# A nanobody against a Bacteroidota/Chlorobiota RNA-binding protein

The surface covered by the binder was mostly helical. It ran from a loop near the target's N-terminus, across a hydrophobic patch of leucines and aromatic rings, to a stretch rich in charged side chains. The target was an RNA-binding protein from the Bacteroidota/Chlorobiota group, possibly a single domain of it, and the binder was a 126-residue nanobody (VHH).

Target sequence: MVSGSYKSPQPLKEVFNNLISGLGWEELVKQERVPELWKEIVGDRIAEKAGYVRFENGILFIRVDSSVWRSELFLRKESFKNEINKRYGSKIVDEIVIR

Starting nanobody: QVQLVESGGGLVQAGGSLRLSCAASGRRWHAIIVGWFRQAPGKEREIVGAIFSSGRKTYYADSVRGRVTISRDYAQNTVYLQMNSLKPEDTAVYYCAALILTEDSPPSNDELYDYWGQGTQVTVSS

Structure prediction before any mutation:
């Protein structure tokens, strides 16, 4: 249909949902959301200590240069995994690797 | 509230280059995707390209592929659209917009994210 279904401004959320669907980016968006969700859970102060946060194939990779912060995050990694999966609504994170 | 502001447009001859900027103002926010769009006179608004916040993946529309590059400056929270080899058909108002994280429905910001900015005019003369 060339025109005429709807003429009103589209909400940006709808614009991006159409973009994601049209490009087949649903999995990639998941890969971006999980790191951001972790950063939201731990807060800005802790997130700033991570030099690298990436999610692929069920694994959340977190690199932390400070040995003190690395130890603190390691002690809590199962808690982080459980909270991410709870907020996401399914088991999306299988493992957290902190290095 | 978060407001995205486009800048860097202008008049340029065909074959020329321009770099557009998209900067956030107001509160901090975490984008997942930032997109560039354009609307030529008498046409619908269309995607030009998009970048993930991580920078790992980009998309460019076929009409601009090979001539544009999207990049970002994390320190300044700014996203750029570098346009080269500009053609008269690139004449349009250019807009940026972002998809942000809303997993737990933070204060509803639908109105903030439903607002297109004023855009920045790019005019390419032959």
């Amino acid at each position: 249909m060339v025109s005429g279904s709807y003429k009103s401004p589209q909400p940006l959320k709808e614009v991006f949902n159409n973009l994601i669907s049209g490009l087949g980016w649903e999995e990639l968006v998941k890969q971006e959301r999980v790191p951001e969700l972790w950063k939201e859970i731990v807060g800005d102060r802790i997130a700033e200590k991570a030099g690298y946060v990436r999610f692929e194939n069920g694994i959340l990779f977190i690199r932390v240069d400070s040995s003190v912060w690395r130890s603190e995050l390691f002690l809590r990694k199962e808690s982080f995994k459980n909270e991410i999966n709870k907020r996401y609504g399914s088991k999306i994170v299988d493992e957290i690797v902190i290095r | 509230q978060v407001q995205l502001v486009e800048s860097g447009g202008g008049l340029v001859q065909a074959g020329g280059s321009l770099r557009l900027s998209c900067a956030a103002s107001g509160r901090r926010w975490h984008a997942i995707i930032v997109g560039w769009f354009r609307q030529a006179p008498g046409k619908e608004r269309e995607i030009v390209g998009a970048i993930f916040s991580s920078g790992r993946k980009t998309y460019y529309a076929d009409s601009v592929r090979g001539r544009v590059t999207i990049s970002r400056d994390y320190a300044q929270n700014t996203v750029y659209l570098q346009m080269n080899s500009l053609k008269p058909e690139d004449t349009a108002v250019y807009y940026c917009a972002a998809l942000i994280l809303t997993e737990d429905s933070p204060p509803s910001n639908d109105e903030l994210y439903d607002y297109w900015g004023q855009g920045t005019q790019v005019t390419v003369s032959s």

Residues are numbered sequentially along each chain, not by an antibody scheme. All structures and binding effects here came from computation rather than experiment. Each step mutated the parent sequence, meaning the best design up to that point, and was compared with it.

## The hydrophobic patch around Phe16 and Trp25

The first step changed Ile33 to Phe in CDR1, and predicted binding was greatly reduced. The isoleucine had rested against the target's Phe16, Ile20 and Trp25, whereas the mutant could not be placed with confidence. A rigid ring was probably too bulky for that space.

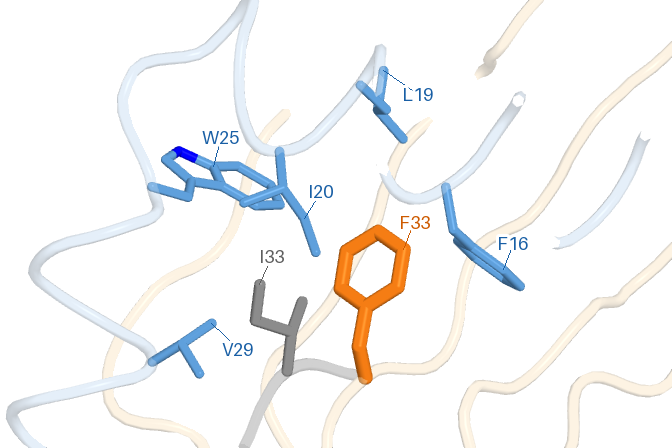
Ile33 to Phe near the target's Phe16, Ile20 and Trp25, with the old side chain in gray, the new one in orange and target residues in blue. Throughout, dashed lines are the polar contacts of just the one model drawn; only those that persist from model to model count as bonds in the text.

Phe52 to Gly in CDR2, made with Ala98 to Pro in CDR3, was predicted to diminish binding. Phe52 had covered the target's Trp25, Leu28, Val29 and Glu32, while Ala98 only grazed its Phe16. No reliable model of the complex emerged. Glycine may have left a cavity, or proline may have strained the base of CDR3.

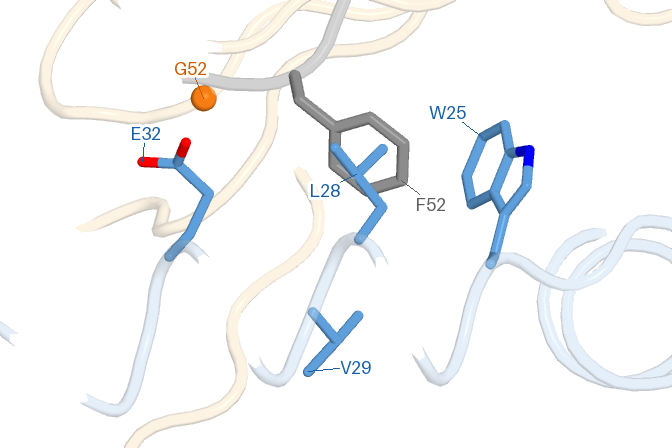
Phe52 to Gly beside the target's Trp25, Leu28, Val29 and Glu32.

With Tyr59 to Trp in CDR2 and Leu99 to Arg in CDR3, predicted binding was sharply reduced. Tyr59 had lain against the target's Leu23 and Trp25, and Leu99 against its Phe16. The mutant's position was uncertain, and either the larger ring or a charge on the hydrophobic patch could have been responsible.

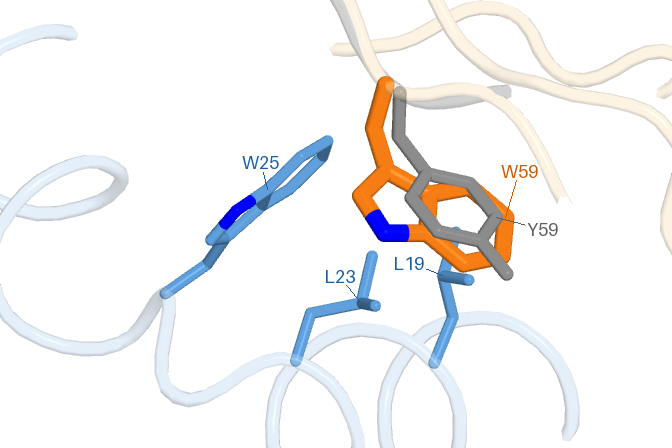
Tyr59 to Trp, overlaid on the parent's pose, near the target's Leu19, Leu23 and Trp25.

## The charged helix and the neighbouring patch

His30 to Arg in CDR1 improved predicted binding. Histidine had hydrogen-bonded to the target's Glu36; arginine lay against that residue and formed a salt bridge with it. A long, reliably positive side chain likely suited this acidic area better. Framework Trp116 also gained a hydrogen bond to the backbone of the target's Gln10. Arg30 joined the parent sequence.

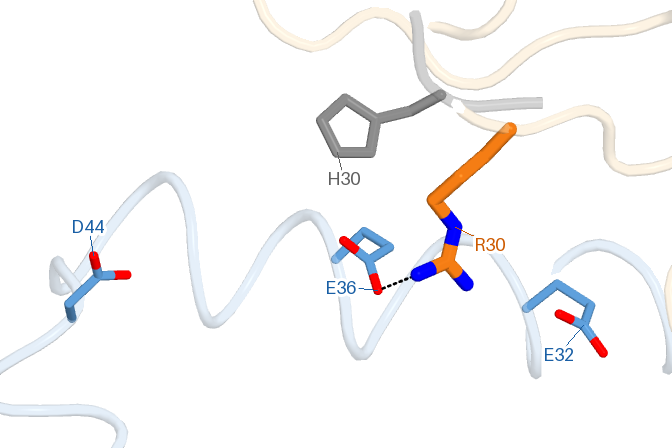
His30 to Arg with the target's Glu32, Glu36 and Asp44.

Phe52 to Val, together with Glu103 to Asp in CDR3, was predicted to boost binding, and both were carried forward. Valine kept the contacts with the target's Trp25, Leu28 and Glu32 but not Val29. Neither acid at position 103 held a steady contact in this comparison.

The nanobody shifted, bringing its Phe37, Ser53 and Leu101 against the target's Phe16, Glu36 and Glu40, respectively, while Arg30 lost its bridge to Glu36. A smaller hydrophobic residue at 52 may have allowed this reseating, though neither mutation was tested alone.

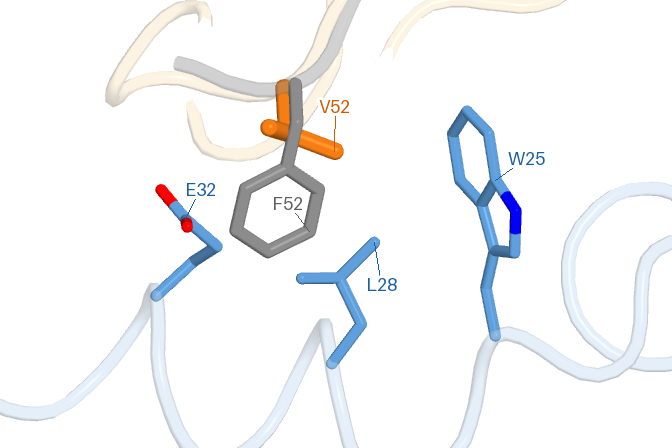
Phe52 to Val, with the old binder overlaid on the new pose, beside the target's Trp25, Leu28 and Glu32.

Leu99 to Asp reduced predicted binding severely. Leucine had leaned on the target's Phe16, and without it no dependable binding position was found. As with the earlier arginine, a charge was probably a poor substitute for a nonpolar side chain against that ring.

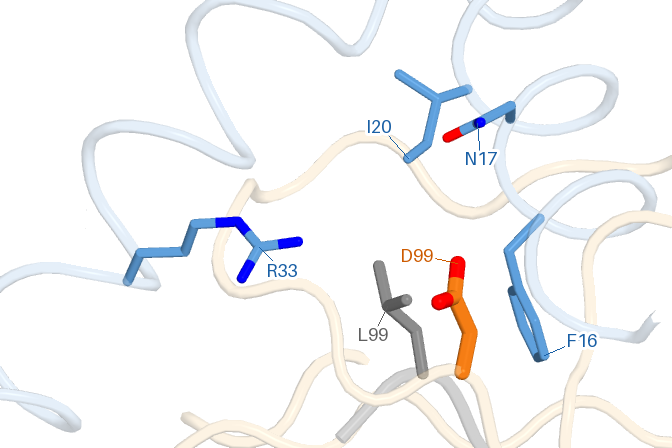
Leu99 to Asp, overlaid on the parent's pose, near the target's Phe16, Asn17, Ile20 and Arg33.

Predicted binding was also reduced by Ser53 to Phe in CDR2. Serine had hydrogen-bonded to the target's Glu32 and touched Glu36; phenylalanine made no lasting contact. The binder's Ile32 traded the target's Glu36 for Val29, and Arg30 lost the contacts it had by then with Lys39 and Asp44. A small hydroxyl seemed to fit between the glutamates better than a nonpolar ring.

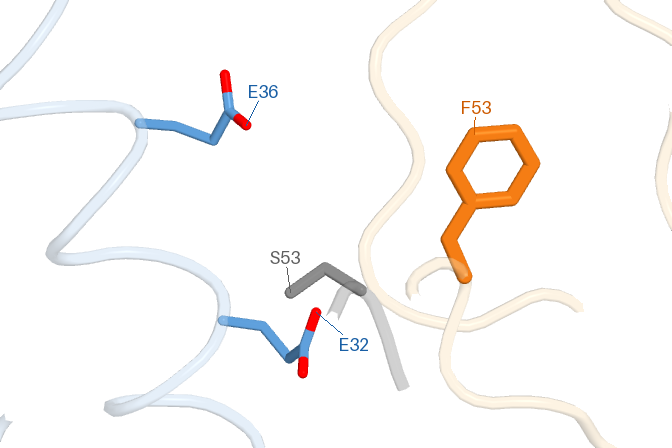
Ser53 to Phe beside the target's Glu32 and Glu36.

## The aromatic contacts and the CDR1 anchors

Tyr59 to Phe, paired with Tyr115 to His at the end of CDR3, improved predicted binding, and both entered the parent sequence. Phe59 met the target's Leu23 and Trp25 as tyrosine had, suggesting that the hydroxyl was dispensable. Position 115 only brushed the target's Leu12 before and after.

Elsewhere, Arg30 regained its bridge to the target's Glu36, the binder's Phe37 left Phe16, and its Arg56 came near the target's like-charged Arg54. These contacts did not clearly explain the gain or assign it to either mutation.

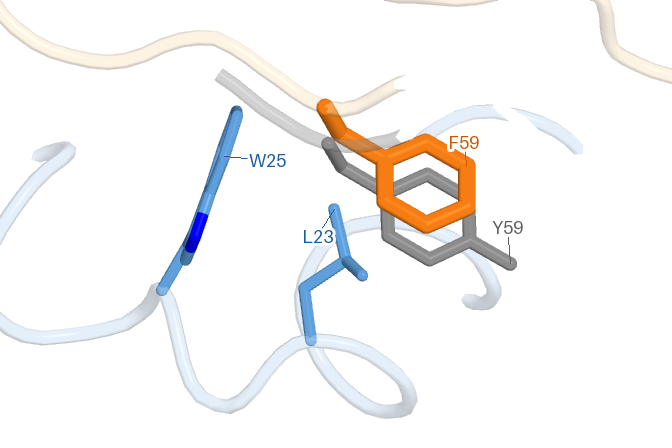
Tyr59 to Phe against the target's Leu23 and Trp25.

Arg30 to Lys with Ile33 to Pro was predicted to diminish binding greatly. Arg30 had bridged to the target's Glu36, Glu40 and Asp44 and hydrogen-bonded to the Lys39 backbone, while Ile33 sat on the hydrophobic patch. The mutant could not be reliably positioned. Lysine kept the charge but offers fewer hydrogen bonds, and proline may have distorted CDR1, so either could have contributed.

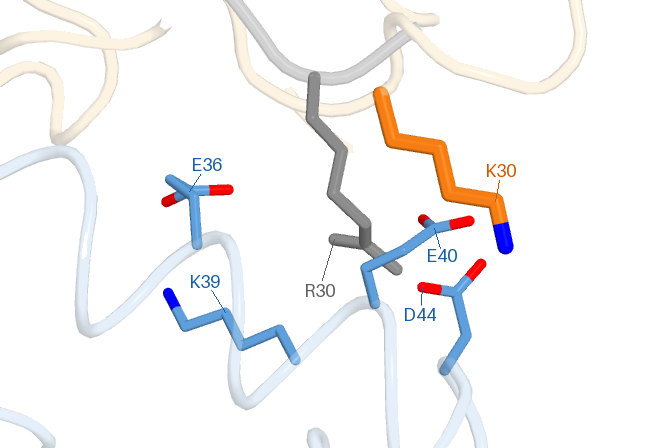
Arg30 to Lys, overlaid on the parent's pose, with the target's Glu36, Lys39, Glu40 and Asp44.

Combining Ile33 to Trp with Thr58 to Trp in CDR2 left predicted binding much reduced. Ile33 had nestled against the target's Phe16, Ile20 and Trp25, whereas Thr58 scarcely reached Trp25. The modelled complex was again uncertain. Crowding at 33 would agree with the phenylalanine result, although the tryptophan at 58 may have added to it.

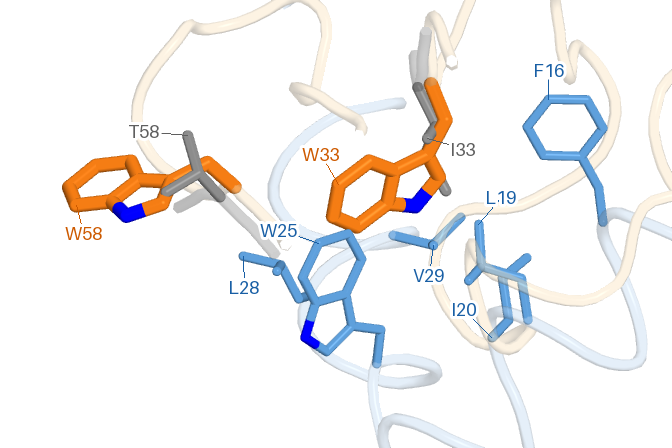
Ile33 to Trp and Thr58 to Trp, overlaid on the parent's pose, around the target's Phe16, Leu19, Ile20, Trp25, Leu28 and Val29.

## CDR2 and the target's Glu32

Ala50 to Met and Arg56 to Gln, both in CDR2, together reduced predicted binding. Alanine had touched the target's Trp25, and methionine reached Phe16 and Leu19 as well, as did the binder's Phe37. Glutamine, however, lost arginine's hydrogen bond to the target's Gln31 and salt bridge to Glu32. Arg30 also let go of Glu36, and framework Arg45 of Pro9. These losses may have outweighed both the extra packing and the relief of repulsion from the target's Arg54.

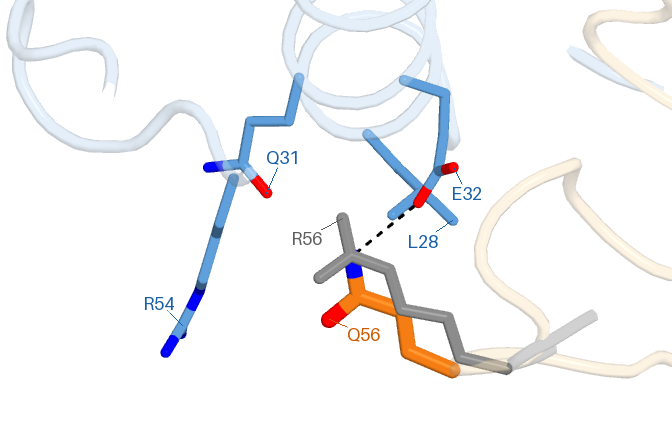
Arg56 to Gln near the target's Leu28, Gln31, Glu32 and Arg54.

A large reduction in predicted binding followed Ser54 to Thr in CDR2 with Leu99 to Ala. Ser54 had hydrogen-bonded to the target's Glu32 through both backbone and side chain, and Leu99 had covered Phe16. No trustworthy binding position remained. Alanine was perhaps too short to reach the ring, and threonine's extra methyl may have disturbed the hydrogen bonds.

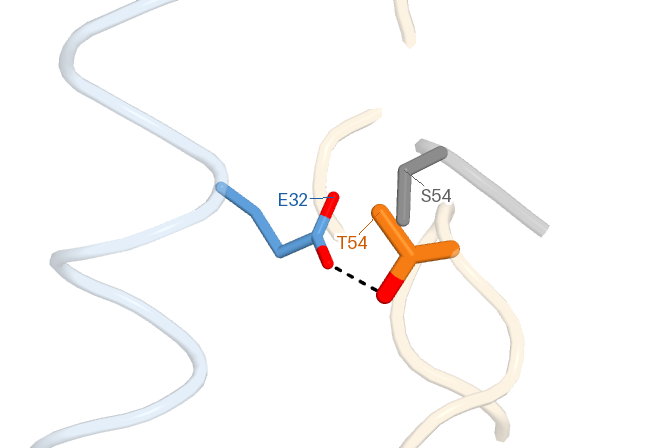
Ser54 to Thr beside the target's Glu32.

Ser54 to Arg and Phe59 to Pro were jointly predicted to diminish binding strongly. The arginine lost serine's hydrogen bonds to the target's Glu32 and only skimmed Gln31. Proline touched the target's Leu19 instead of Leu23 and Trp25. The nanobody moved, breaking the bridge from its Arg28 to the target's Asp44 and taking Arg30 away from Lys39 and close to the target's positive Arg33. Losing both CDR2 contacts plausibly unsettled CDR1 too.

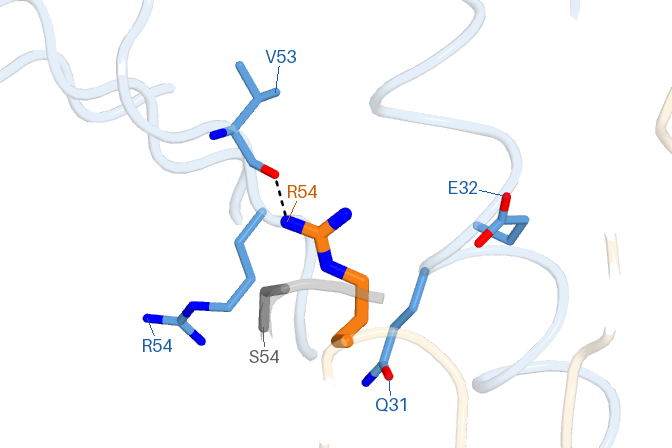
The binder's Ser54 to Arg near the target's Gln31, Glu32, Val53 and Arg54.

## The edges of the interface

When Arg30 to Glu was combined with Asp103 to Glu, predicted binding was far reduced. Arg30 had engaged the target's Glu36, Lys39, Glu40 and Asp44. Asp103, though close to Glu40, had by then formed a salt bridge with the target's Arg87. Neither new glutamate held a steady contact, and Ser53 and Leu101 came away from the target's Glu36 and Glu40. Repulsion between Glu30 and the acidic cluster was a likely cause, but was not isolated.

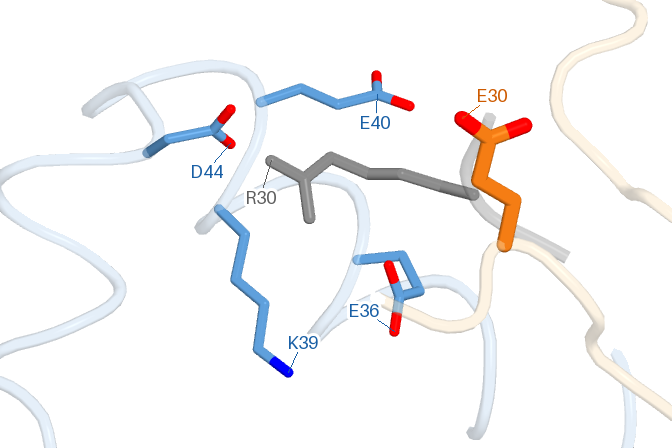
Arg30 to Glu with the target's Glu36, Lys39, Glu40 and Asp44.

Arg28 to Thr in CDR1 was predicted to diminish binding. The short, neutral threonine could not replace arginine's salt bridge to the target's Asp44. Arg30 also lost its bridge to Glu36 and its hydrogen bond to the Lys39 backbone, suggesting that Arg28 helped hold the loop in place.

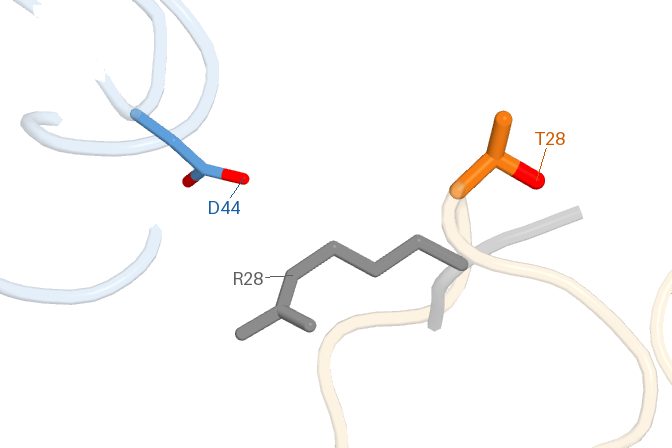
Arg28 to Thr beside the target's Asp44.

Asp110 to Gln and Leu112 to Ile, both in CDR3, left predicted binding essentially unchanged, and the parent sequence was retained. Position 110 hardly touched the target's Lys13 in either form, and Leu112's faint contact with the target's Leu12 disappeared. Both positions were probably too peripheral to matter much.

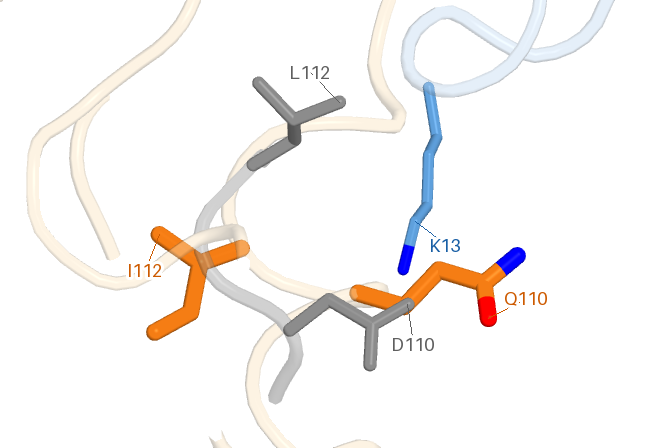
Asp110 to Gln and Leu112 to Ile, with the old binder overlaid on the new pose, near the target's Lys13.

## The complete interface

The best design carried His30 to Arg, Phe52 to Val, Tyr59 to Phe, Glu103 to Asp and Tyr115 to His. Its predicted binding was greatly improved over the start, and its interface was modelled with confidence.

Final nanobody: QVQLVESGGGLVQAGGSLRLSCAASGRRWRAIIVGWFRQAPGKEREIVGAIVSSGRKTFYADSVRGRVTISRDYAQNTVYLQMNSLKPEDTAVYYCAALILTDDSPPSNDELYDHWGQGTQVTVSS

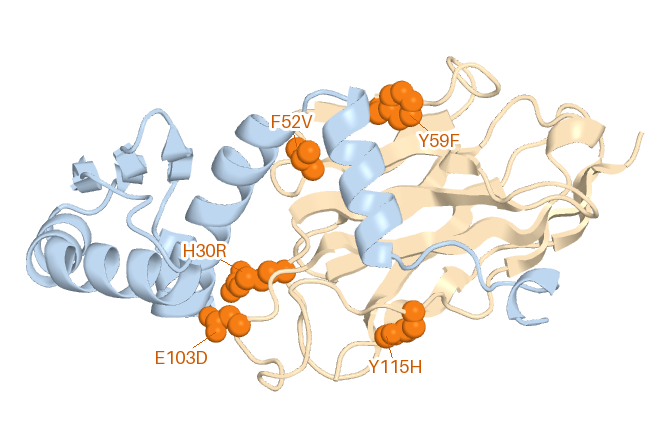
The whole final complex, with the target in pale blue, the binder in pale orange and side chains that differ from the start as orange spheres.

On the target's hydrophobic patch, the predictions favored moderately sized nonpolar side chains: Ile33 against Phe16, Ile20 and Trp25, Leu99 against Phe16, Val52 against Trp25 and Leu28, and Phe59 against Leu23 and Trp25. The binder's Phe37, Ile47, Ala97 and Trp116 extended this cover but were never varied.

On the charged helix, the predictions favored arginines at binder positions 28 and 30, facing the target's Glu36, Glu40 and Asp44. Around the target's Glu32 they favored small hydrogen-bonding serines at 53 and 54, with Arg56 alongside.

The clearest things to avoid, each tested alone, were phenylalanine at 33 or 53, aspartate at 99 and threonine in place of Arg28. Designs with an acid at 30, glycine at 52, or proline at 33, 59 or 98 were also predicted to bind less well, although each carried a second mutation.